The target is a DUF721 domain-containing protein from a Planctomycetaceae bacterium; the sequence may be one domain of it.

Target sequence: MSLKSLFQIITGQAKLKRLAENLAHACSSVVWQKVESRIDTMTHSQARGYVRVKAGRTVRLILSDTLRRNLIPPRHQTKVLELTMDAIVEQALLKYRGQQPQTLGLQRAA

The site discussed here is formed by two helices and the loop after the second. L19, L23, A26, C27, V30 and I62 give it a greasy middle, and T58 and T66 are small polar neighbours. Charge comes from K15, R69 and D65, while N22 and N70 offer hydrogen bonds. L71 and I72 add a hydrophobic edge in the loop.

The binder is a nanobody, and both chains are numbered sequentially. Every structure here is a model, and every change in binding is predicted, not measured. The starting binder is modelled without a trustworthy placement on the target, so its contacts can't be read.

Starting binder sequence: QVQLVESGGGLVQVGGSLRLSCVVSGSVSSFNIIGWYRQAPGKRREMVADILGPDFINYAGSVKGRFTISRDNAKKTSYLQMNNVKPEDTGVYYCRLGLLGDYWGQGTQVTVSS

Here is the predicted structure of the unmutated complex.
């Protein structure tokens, strides 16, 4: 299995990433509600770690539901978890930057 | 509390069409992951269609090309448009909300007759 195998691998990876982005979008409001009260007092590096910790259970619950719906093979569970967590963290950090009031100034040089 | 109510089931002729609705009410922070399942007599409940987002909609192979799932986020409503129905589509259809919990409706009966 040569060219067909390579094509299936490429399209399979793209499908997993697209699934992860949709799962992250589906979780975004719930995750943000968990972090929004404290995150504005954090540096960008602190905020990244904080979101990852607070999103962990939510991501695992959504992944478990995805597996029960037969949307992915179980062998992809770890990859989808990783991609979904990464996407959630990035989505939350976009909101974090938008929440930083321009009138308070930006102290992100550190 | 989250409540899911299906409607639109009934008797439909083979080859006909039917549209099911599922209204989600209660304390739902987001209407993110919604799907339709069905159970025929003597069979296990099976997934029919799922929405995970605008770019990710999944169908059971047996309904692909005949059924269409959609949602209206403002109304917190999901629709299942059933076209070209077959006798094997007979069963109880349930909607399911899969964010942070496993919420099911009571079901709506669909019966396909010749």
């Amino acid at each position: 299995m040569s060219l067909k195998s390579l094509f299936q691998i490429i399209t399979g990876q793209a499908k997993l990433k697209r699934l992860a982005e949709n799962l992250a979008h589906a979780c975004s409001s719930v995750v943000w509600q968990k972090v929004e009260s404290r995150i504005d007092t954090m540096t960008h590096s602190q905020a990244r770690g904080y979101v990852r910790v607070k999103a962990g259970r939510t991501v695992r619950l959504i992944l478990s539901d995805t597996l029960r719906r037969n949307l992915i093979p179980p062998r992809h569970q770890t990859k989808v978890l990783e991609l979904t967590m990464d996407a959630i963290v990035e989505q939350a950090l976009l909101k974090y930057r938008g929440q930083q009031p321009q009138t308070l100034g930006l102290q992100r040089a550190a | 509390q989250v409540q899911l109510v299906e409607s639109g089931g009934g008797l439909v002729q083979v080859g006909g069409s039917l549209r099911l609705s599922c209204v989600v009410s209660g304390s739902v922070s987001s209407f993110n992951i919604i799907g339709w399942y069905r159970q025929a007599p003597g069979k296990r409940r099976e997934m029919v269609a799922d929405i995970l987002g605008p770019d990710f909609i999944n169908y059971a192979g047996s309904v692909k090309g005949r059924f269409t799932i959609s949602r209206d986020n403002a109304k917190k409503t999901s629709y299942l448009q059933m076209n070209n129905v077959k006798p094997e589509d007979t069963g109880v259809y349930y909607c399911r909300l899969g964010l942070l919990g496993d919420y099911w409706g009571q079901g709506t009966q669909v019966t396909v007759s010749s």

## Candidate 1: L52→R

Annotation for the binder: L52→R, in CDR2, makes it bind the target worse, by prediction. The edit swaps a greasy side chain for a longer, positively charged one. Neither version has a reliable pose, so no contact explains the drop. One possible reason is that the charge is costly to bury near a hydrophobic surface. The start remains the running best.

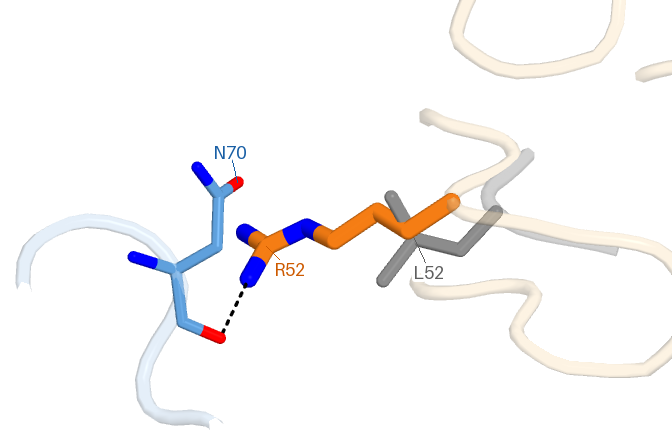
L52→R in close-up, with the old side chain gray, the new one orange and target residue N70 blue. Dashes in these pictures mark polar contacts in a single prediction; the description keeps to bonds found in a majority of the models.

## Candidate 2: S29→N

The verdict on S29→N, in CDR1, is unchanged predicted binding. Serine and asparagine are both polar and uncharged, and asparagine is somewhat larger. That similarity may be why little changes, though the uncertain pose gives no contacts to check it against. The running best stays the start.

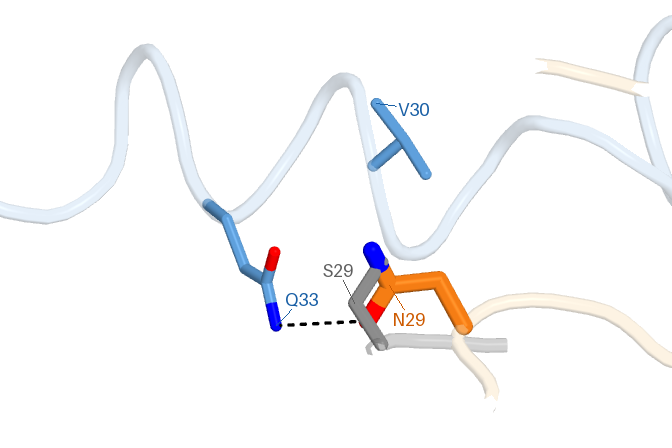
S29→N in close-up, with target residues V30 and Q33.

## Candidate 3: N32→K

Following N32→K, in CDR1, predicted binding is unaltered. A neutral polar side chain becomes a long, positively charged one. The models don't place either residue dependably against the target, so the contacts can't say why the charge makes no difference. The edit isn't carried forward.

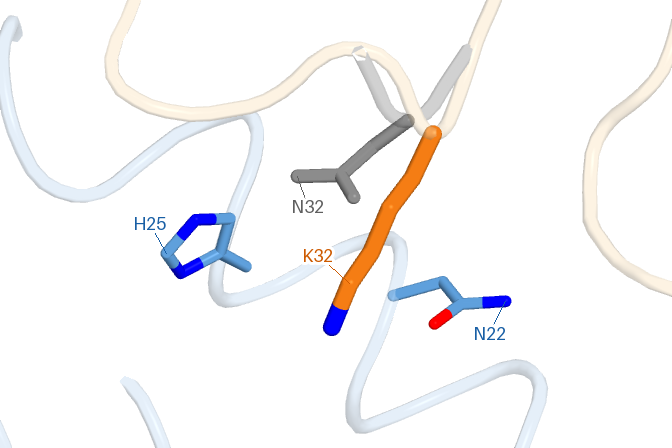
N32→K in close-up, with target residues N22 and H25.

## Candidate 4: I33→V + L99→K

Annotation for the binder: I33→V in CDR1 plus L99→K in CDR3 makes it bind the target worse, by prediction. The first edit only trims a greasy side chain, while the second replaces one with a positive charge. The lysine looks like the more disruptive change on chemistry alone, but the edits come together and the pose is unreliable, so the cause stays open. The start is kept.

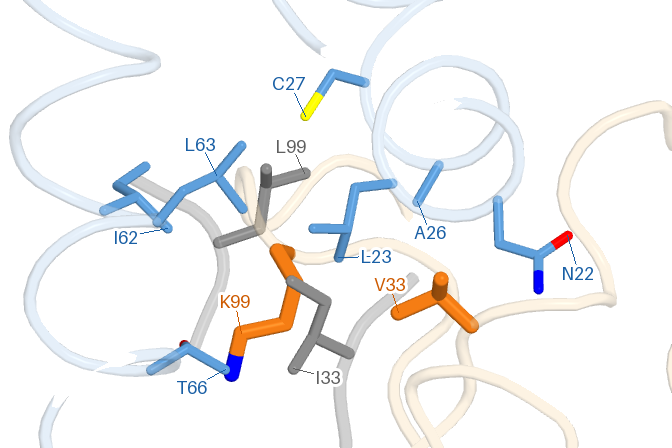
I33→V and L99→K in close-up, with target residues N22, L23, A26, C27, I62, L63 and T66.

## Candidate 5: L100→F

The verdict on L100→F, in CDR3, is unchanged predicted binding. Leucine gives way to a larger, aromatic side chain that is still hydrophobic. Keeping that greasy character may be why the edit is tolerated, but no dependable contacts support the idea. The running best is still the start.

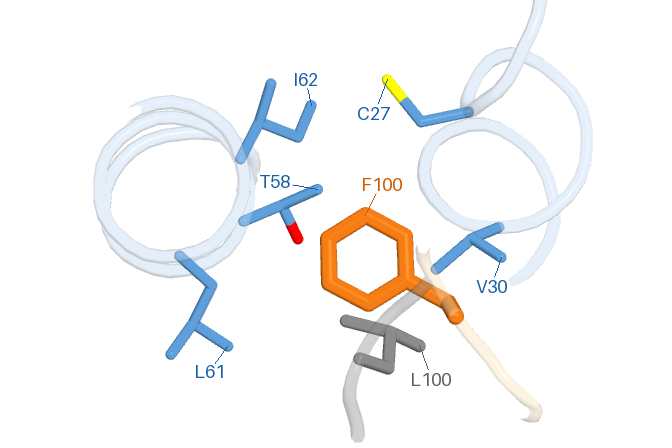
L100→F in close-up, with target residues C27, V30, T58, L61 and I62.

## Candidate 6: D55→Y + L99→I

Following D55→Y in CDR2 and L99→I in CDR3, predicted binding is unaltered. The first edit removes a negative charge and adds an aromatic ring; the second merely reshapes a greasy side chain. With no reliable pose, it is unclear whether both are neutral or one offsets the other. Neither is carried forward.

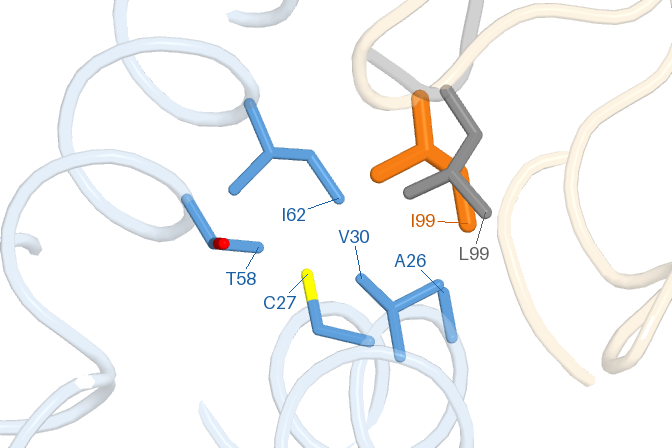
L99→I in close-up, with target residues A26, C27, V30, T58 and I62.

## Candidate 7: N32→V

Annotation for the binder: N32→V, in CDR1, makes it bind the target far better, by prediction. The model now settles on a usable pose, yet V32 itself holds no lasting contact with the target. The gain therefore can't be read from direct contacts. Valine is hydrophobic where asparagine and the earlier lysine are not, so it may help indirectly, perhaps by steadying the loop. This candidate becomes the running best.

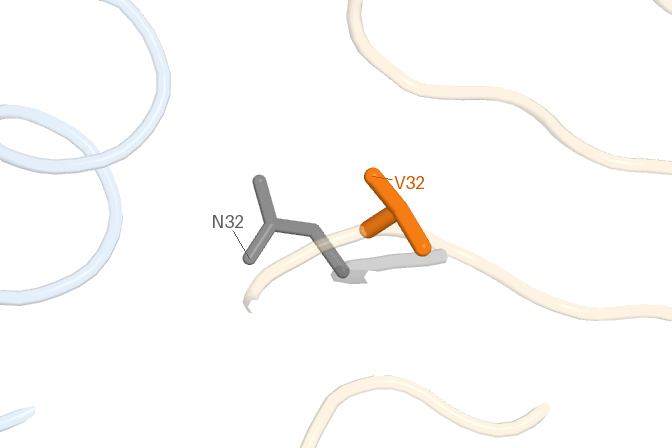
N32→V in close-up, with no target residue near enough to be drawn.

## Candidate 8: V32→N + F56→Y

The verdict on V32→N plus F56→Y is strongly reduced predicted binding. The first edit restores the starting residue in CDR1. The second adds a hydroxyl to a CDR2 ring that, in the running best, rests against L19, L71 and I72. The dependable pose disappears. Since V32→N alone would simply recreate the start, losing the valine is enough to account for a large drop; F56→Y doesn't rescue it. V32 and F56 stay.

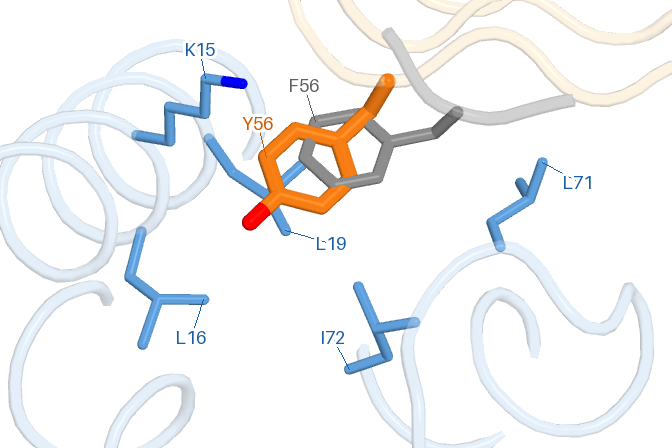
F56→Y in close-up, with target residues K15, L16, L19, L71 and I72.

## Candidate 9: D50→E

Following D50→E, in CDR2, predicted binding is greatly reduced. D50 forms a salt bridge with R69 and also touches L71. E50 keeps the salt bridge and gains a hydrogen bond to N70, but the binder shifts: S29 leaves A26, and F31 leaves L19 and N22. New contacts from V32, Y37 and L100 don't make up for this in the prediction. The charge is the same, so the likely problem is glutamate's extra length. D50 is retained.

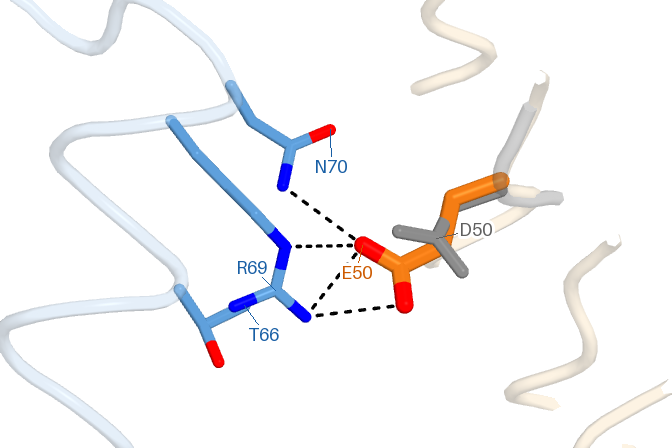
D50→E in close-up, with target residues T66, R69 and N70.

## Candidate 10: I51→W + D55→E

Annotation for the binder: I51→W plus D55→E, both in CDR2, makes it bind the target worse, by prediction. I51 only grazes L71, and W51 finds no stable partner. E55 keeps D55's contact with K15 and adds a salt bridge with R18. Even so, the pose moves, and S29 and F31 lose the same contacts as in candidate 9. Tryptophan's bulk may contribute, but the pair can't be separated. Candidate 7 is still the running best.

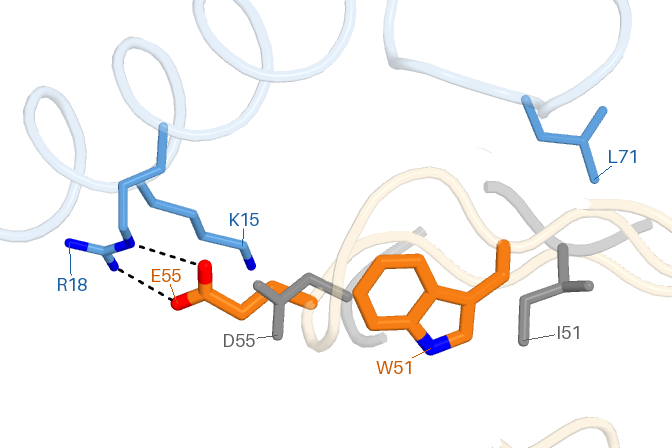
I51→W and D55→E in close-up, with target residues K15, R18 and L71.

## Candidate 11: S29→F + L99→Y

The verdict on S29→F in CDR1 plus L99→Y in CDR3 is improved predicted binding. S29 touches A26, whereas F29 has no lasting contact. L99 sits against L23 and I62, with its backbone hydrogen-bonded to D65. Y99 keeps I62, adds A26 and hydrogen-bonds to A26's backbone. Elsewhere, R96 gains a salt bridge with D65 and Y37 a hydrogen bond to R69, while F31 trades L19 and L23 for H25. Tyrosine plausibly suits this spot by combining a greasy ring with a polar hydroxyl, but the share of each edit is unknown. Both are carried forward in the new running best.

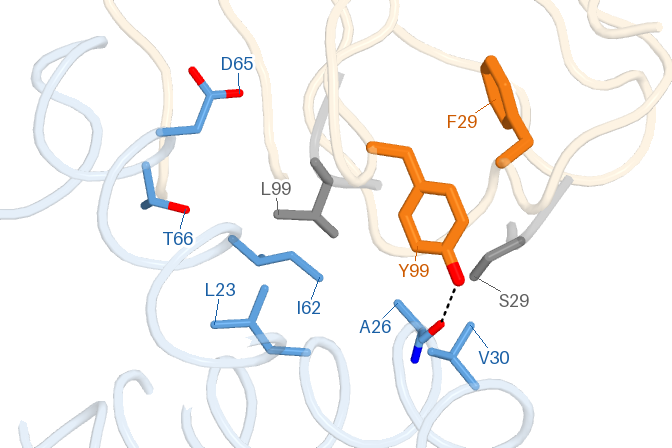
S29→F and L99→Y in close-up, with target residues L23, A26, V30, I62, D65 and T66.

## Candidate 12: F56→W + N58→D

Following F56→W and N58→D, both in CDR2, predicted binding is greatly reduced. F56 lies against K15, L19 and I72, while N58 touches N70 and hydrogen-bonds to R69's backbone. With both changed, the model no longer offers a reliable pose. Tryptophan may be too large for the space, and aspartate brings a new charge, but nothing here says which matters more. F56 and N58 stay.

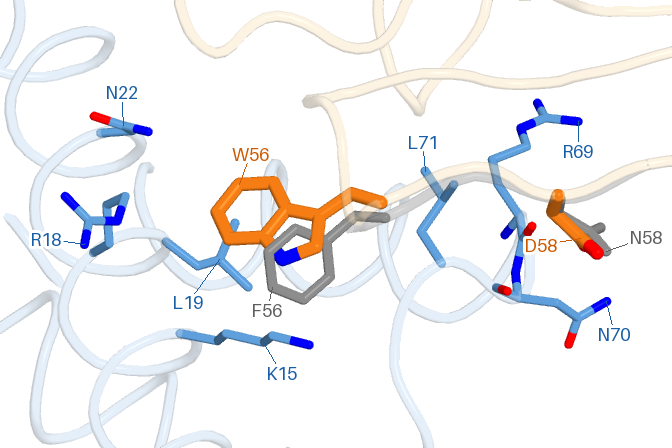
F56→W and N58→D in close-up, with target residues K15, R18, L19, N22, R69, N70 and L71.

## Candidate 13: D50→G + I51→V

Annotation for the binder: D50→G plus I51→V, in CDR2, makes it bind the target worse, by prediction. D50 rests on R69 and L71; G50 loses R69 and keeps only a marginal touch on L71. Position 51 has the same slight contact with L71 before and after. L52 and P54 pick up contacts, but D55 loses its salt bridge with K15. Glycine has neither side chain nor charge to offer R69, a likely cost, though the edits aren't tested apart. Candidate 11 remains the running best.

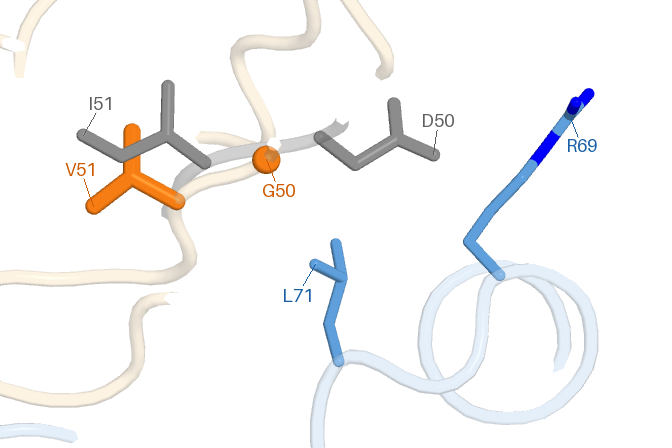
D50→G and I51→V in close-up, with target residues R69 and L71.

## Candidate 14: Y99→R

The verdict on Y99→R, in CDR3, is strongly reduced predicted binding. R99 still reaches I62 but gives up A26, including the hydrogen bond to its backbone. R96 loses its salt bridge with D65, and F31 leaves N22 and H25. D50 does gain a salt bridge with R69, which isn't enough in the prediction. A charged, non-aromatic side chain probably suits this greasy spot less well than tyrosine. Y99 is retained.

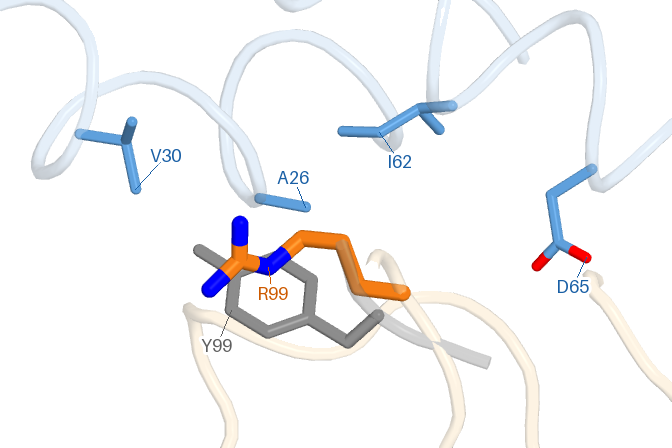
Y99→R in close-up, with target residues A26, V30, I62 and D65.

## Candidate 15: R96→L

Following R96→L, in CDR3, predicted binding is greatly reduced. R96 pairs with D65 in a salt bridge, although it also sits near the like charge of R69. Leucine can't form that salt bridge, and the dependable pose is lost. The likeliest reading is that the attraction to D65 outweighs the repulsion from R69. The running best keeps R96.

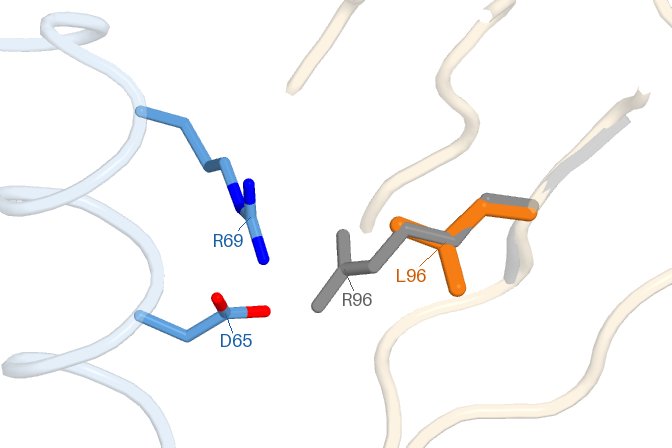
R96→L in close-up, with target residues D65 and R69.

## Candidate 16: F56→Y

Annotation for the binder: F56→Y, in CDR2, makes it bind the target better, by prediction. The ring keeps its contacts with K15, L19 and I72, while F31 loses H25 and L52 loses L19. The listed contacts therefore don't explain the gain. The added hydroxyl may suit the more polar surroundings near K15, but that is only a guess. The edit is carried forward.

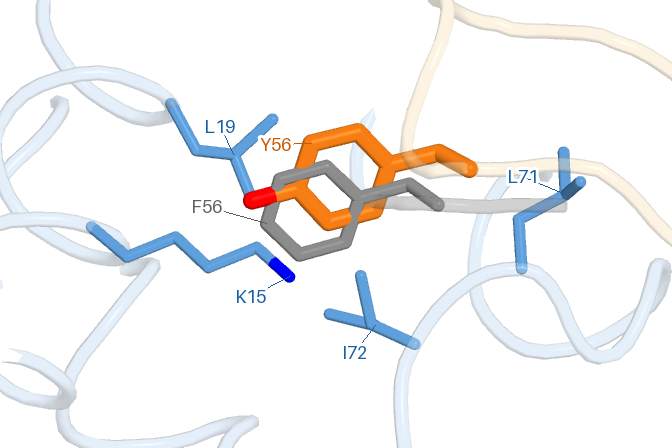
F56→Y in close-up, with target residues K15, L19, L71 and I72.

## The overall best

Candidate 16 is the overall best, with S29→F, N32→V, F56→Y and L99→Y relative to the start. Its predicted binding is far better than the start's, and its modelled interface is held with moderate confidence.

Final binder sequence: QVQLVESGGGLVQVGGSLRLSCVVSGSVFSFVIIGWYRQAPGKRREMVADILGPDYINYAGSVKGRFTISRDNAKKTSYLQMNNVKPEDTGVYYCRLGYLGDYWGQGTQVTVSS

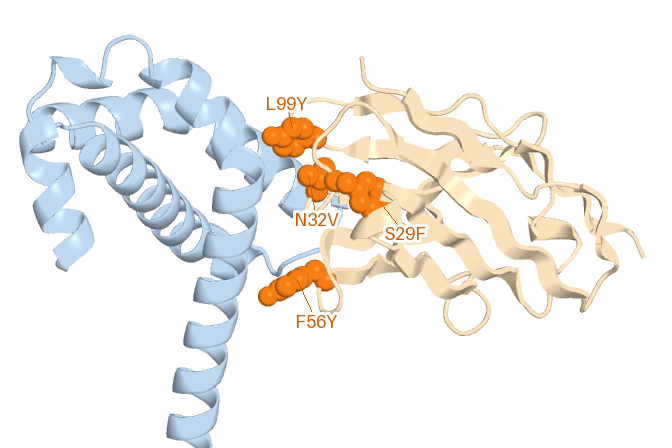
The whole final complex, with the target pale blue, the binder pale orange and the side chains that differ from the start shown as orange spheres.

## What this target wants from a binder

The predictions favor a greasy centre framed by well-placed charges. In CDR3, position 99 wants tyrosine against A26 and I62, though its gain came alongside S29→F. Positive charge there is best avoided: arginine does much worse, and lysine falls short in a paired edit. L100 covers V30, T58 and I62, and should stay hydrophobic. R96 should keep its positive charge for D65.

In CDR2, D50 suits R69. Glutamate fails despite keeping the charge, and glycine fares worse in a paired edit, so both length and charge seem to matter. Position 56 wants a tyrosine ring over K15, L19 and I72; tryptophan is doubtful, having been tried only with N58→D. N58 is worth keeping for R69's backbone, with the same doubt. L52 should stay greasy, and D55 sits well by K15, though its replacements were only tested in pairs.

In CDR1, F31 and I33 supply hydrophobic contacts, and V32 is strongly favored over asparagine even though its benefit isn't explained by direct contact. More contacts alone are a poor guide: several edits gain new ones and are still predicted to bind worse.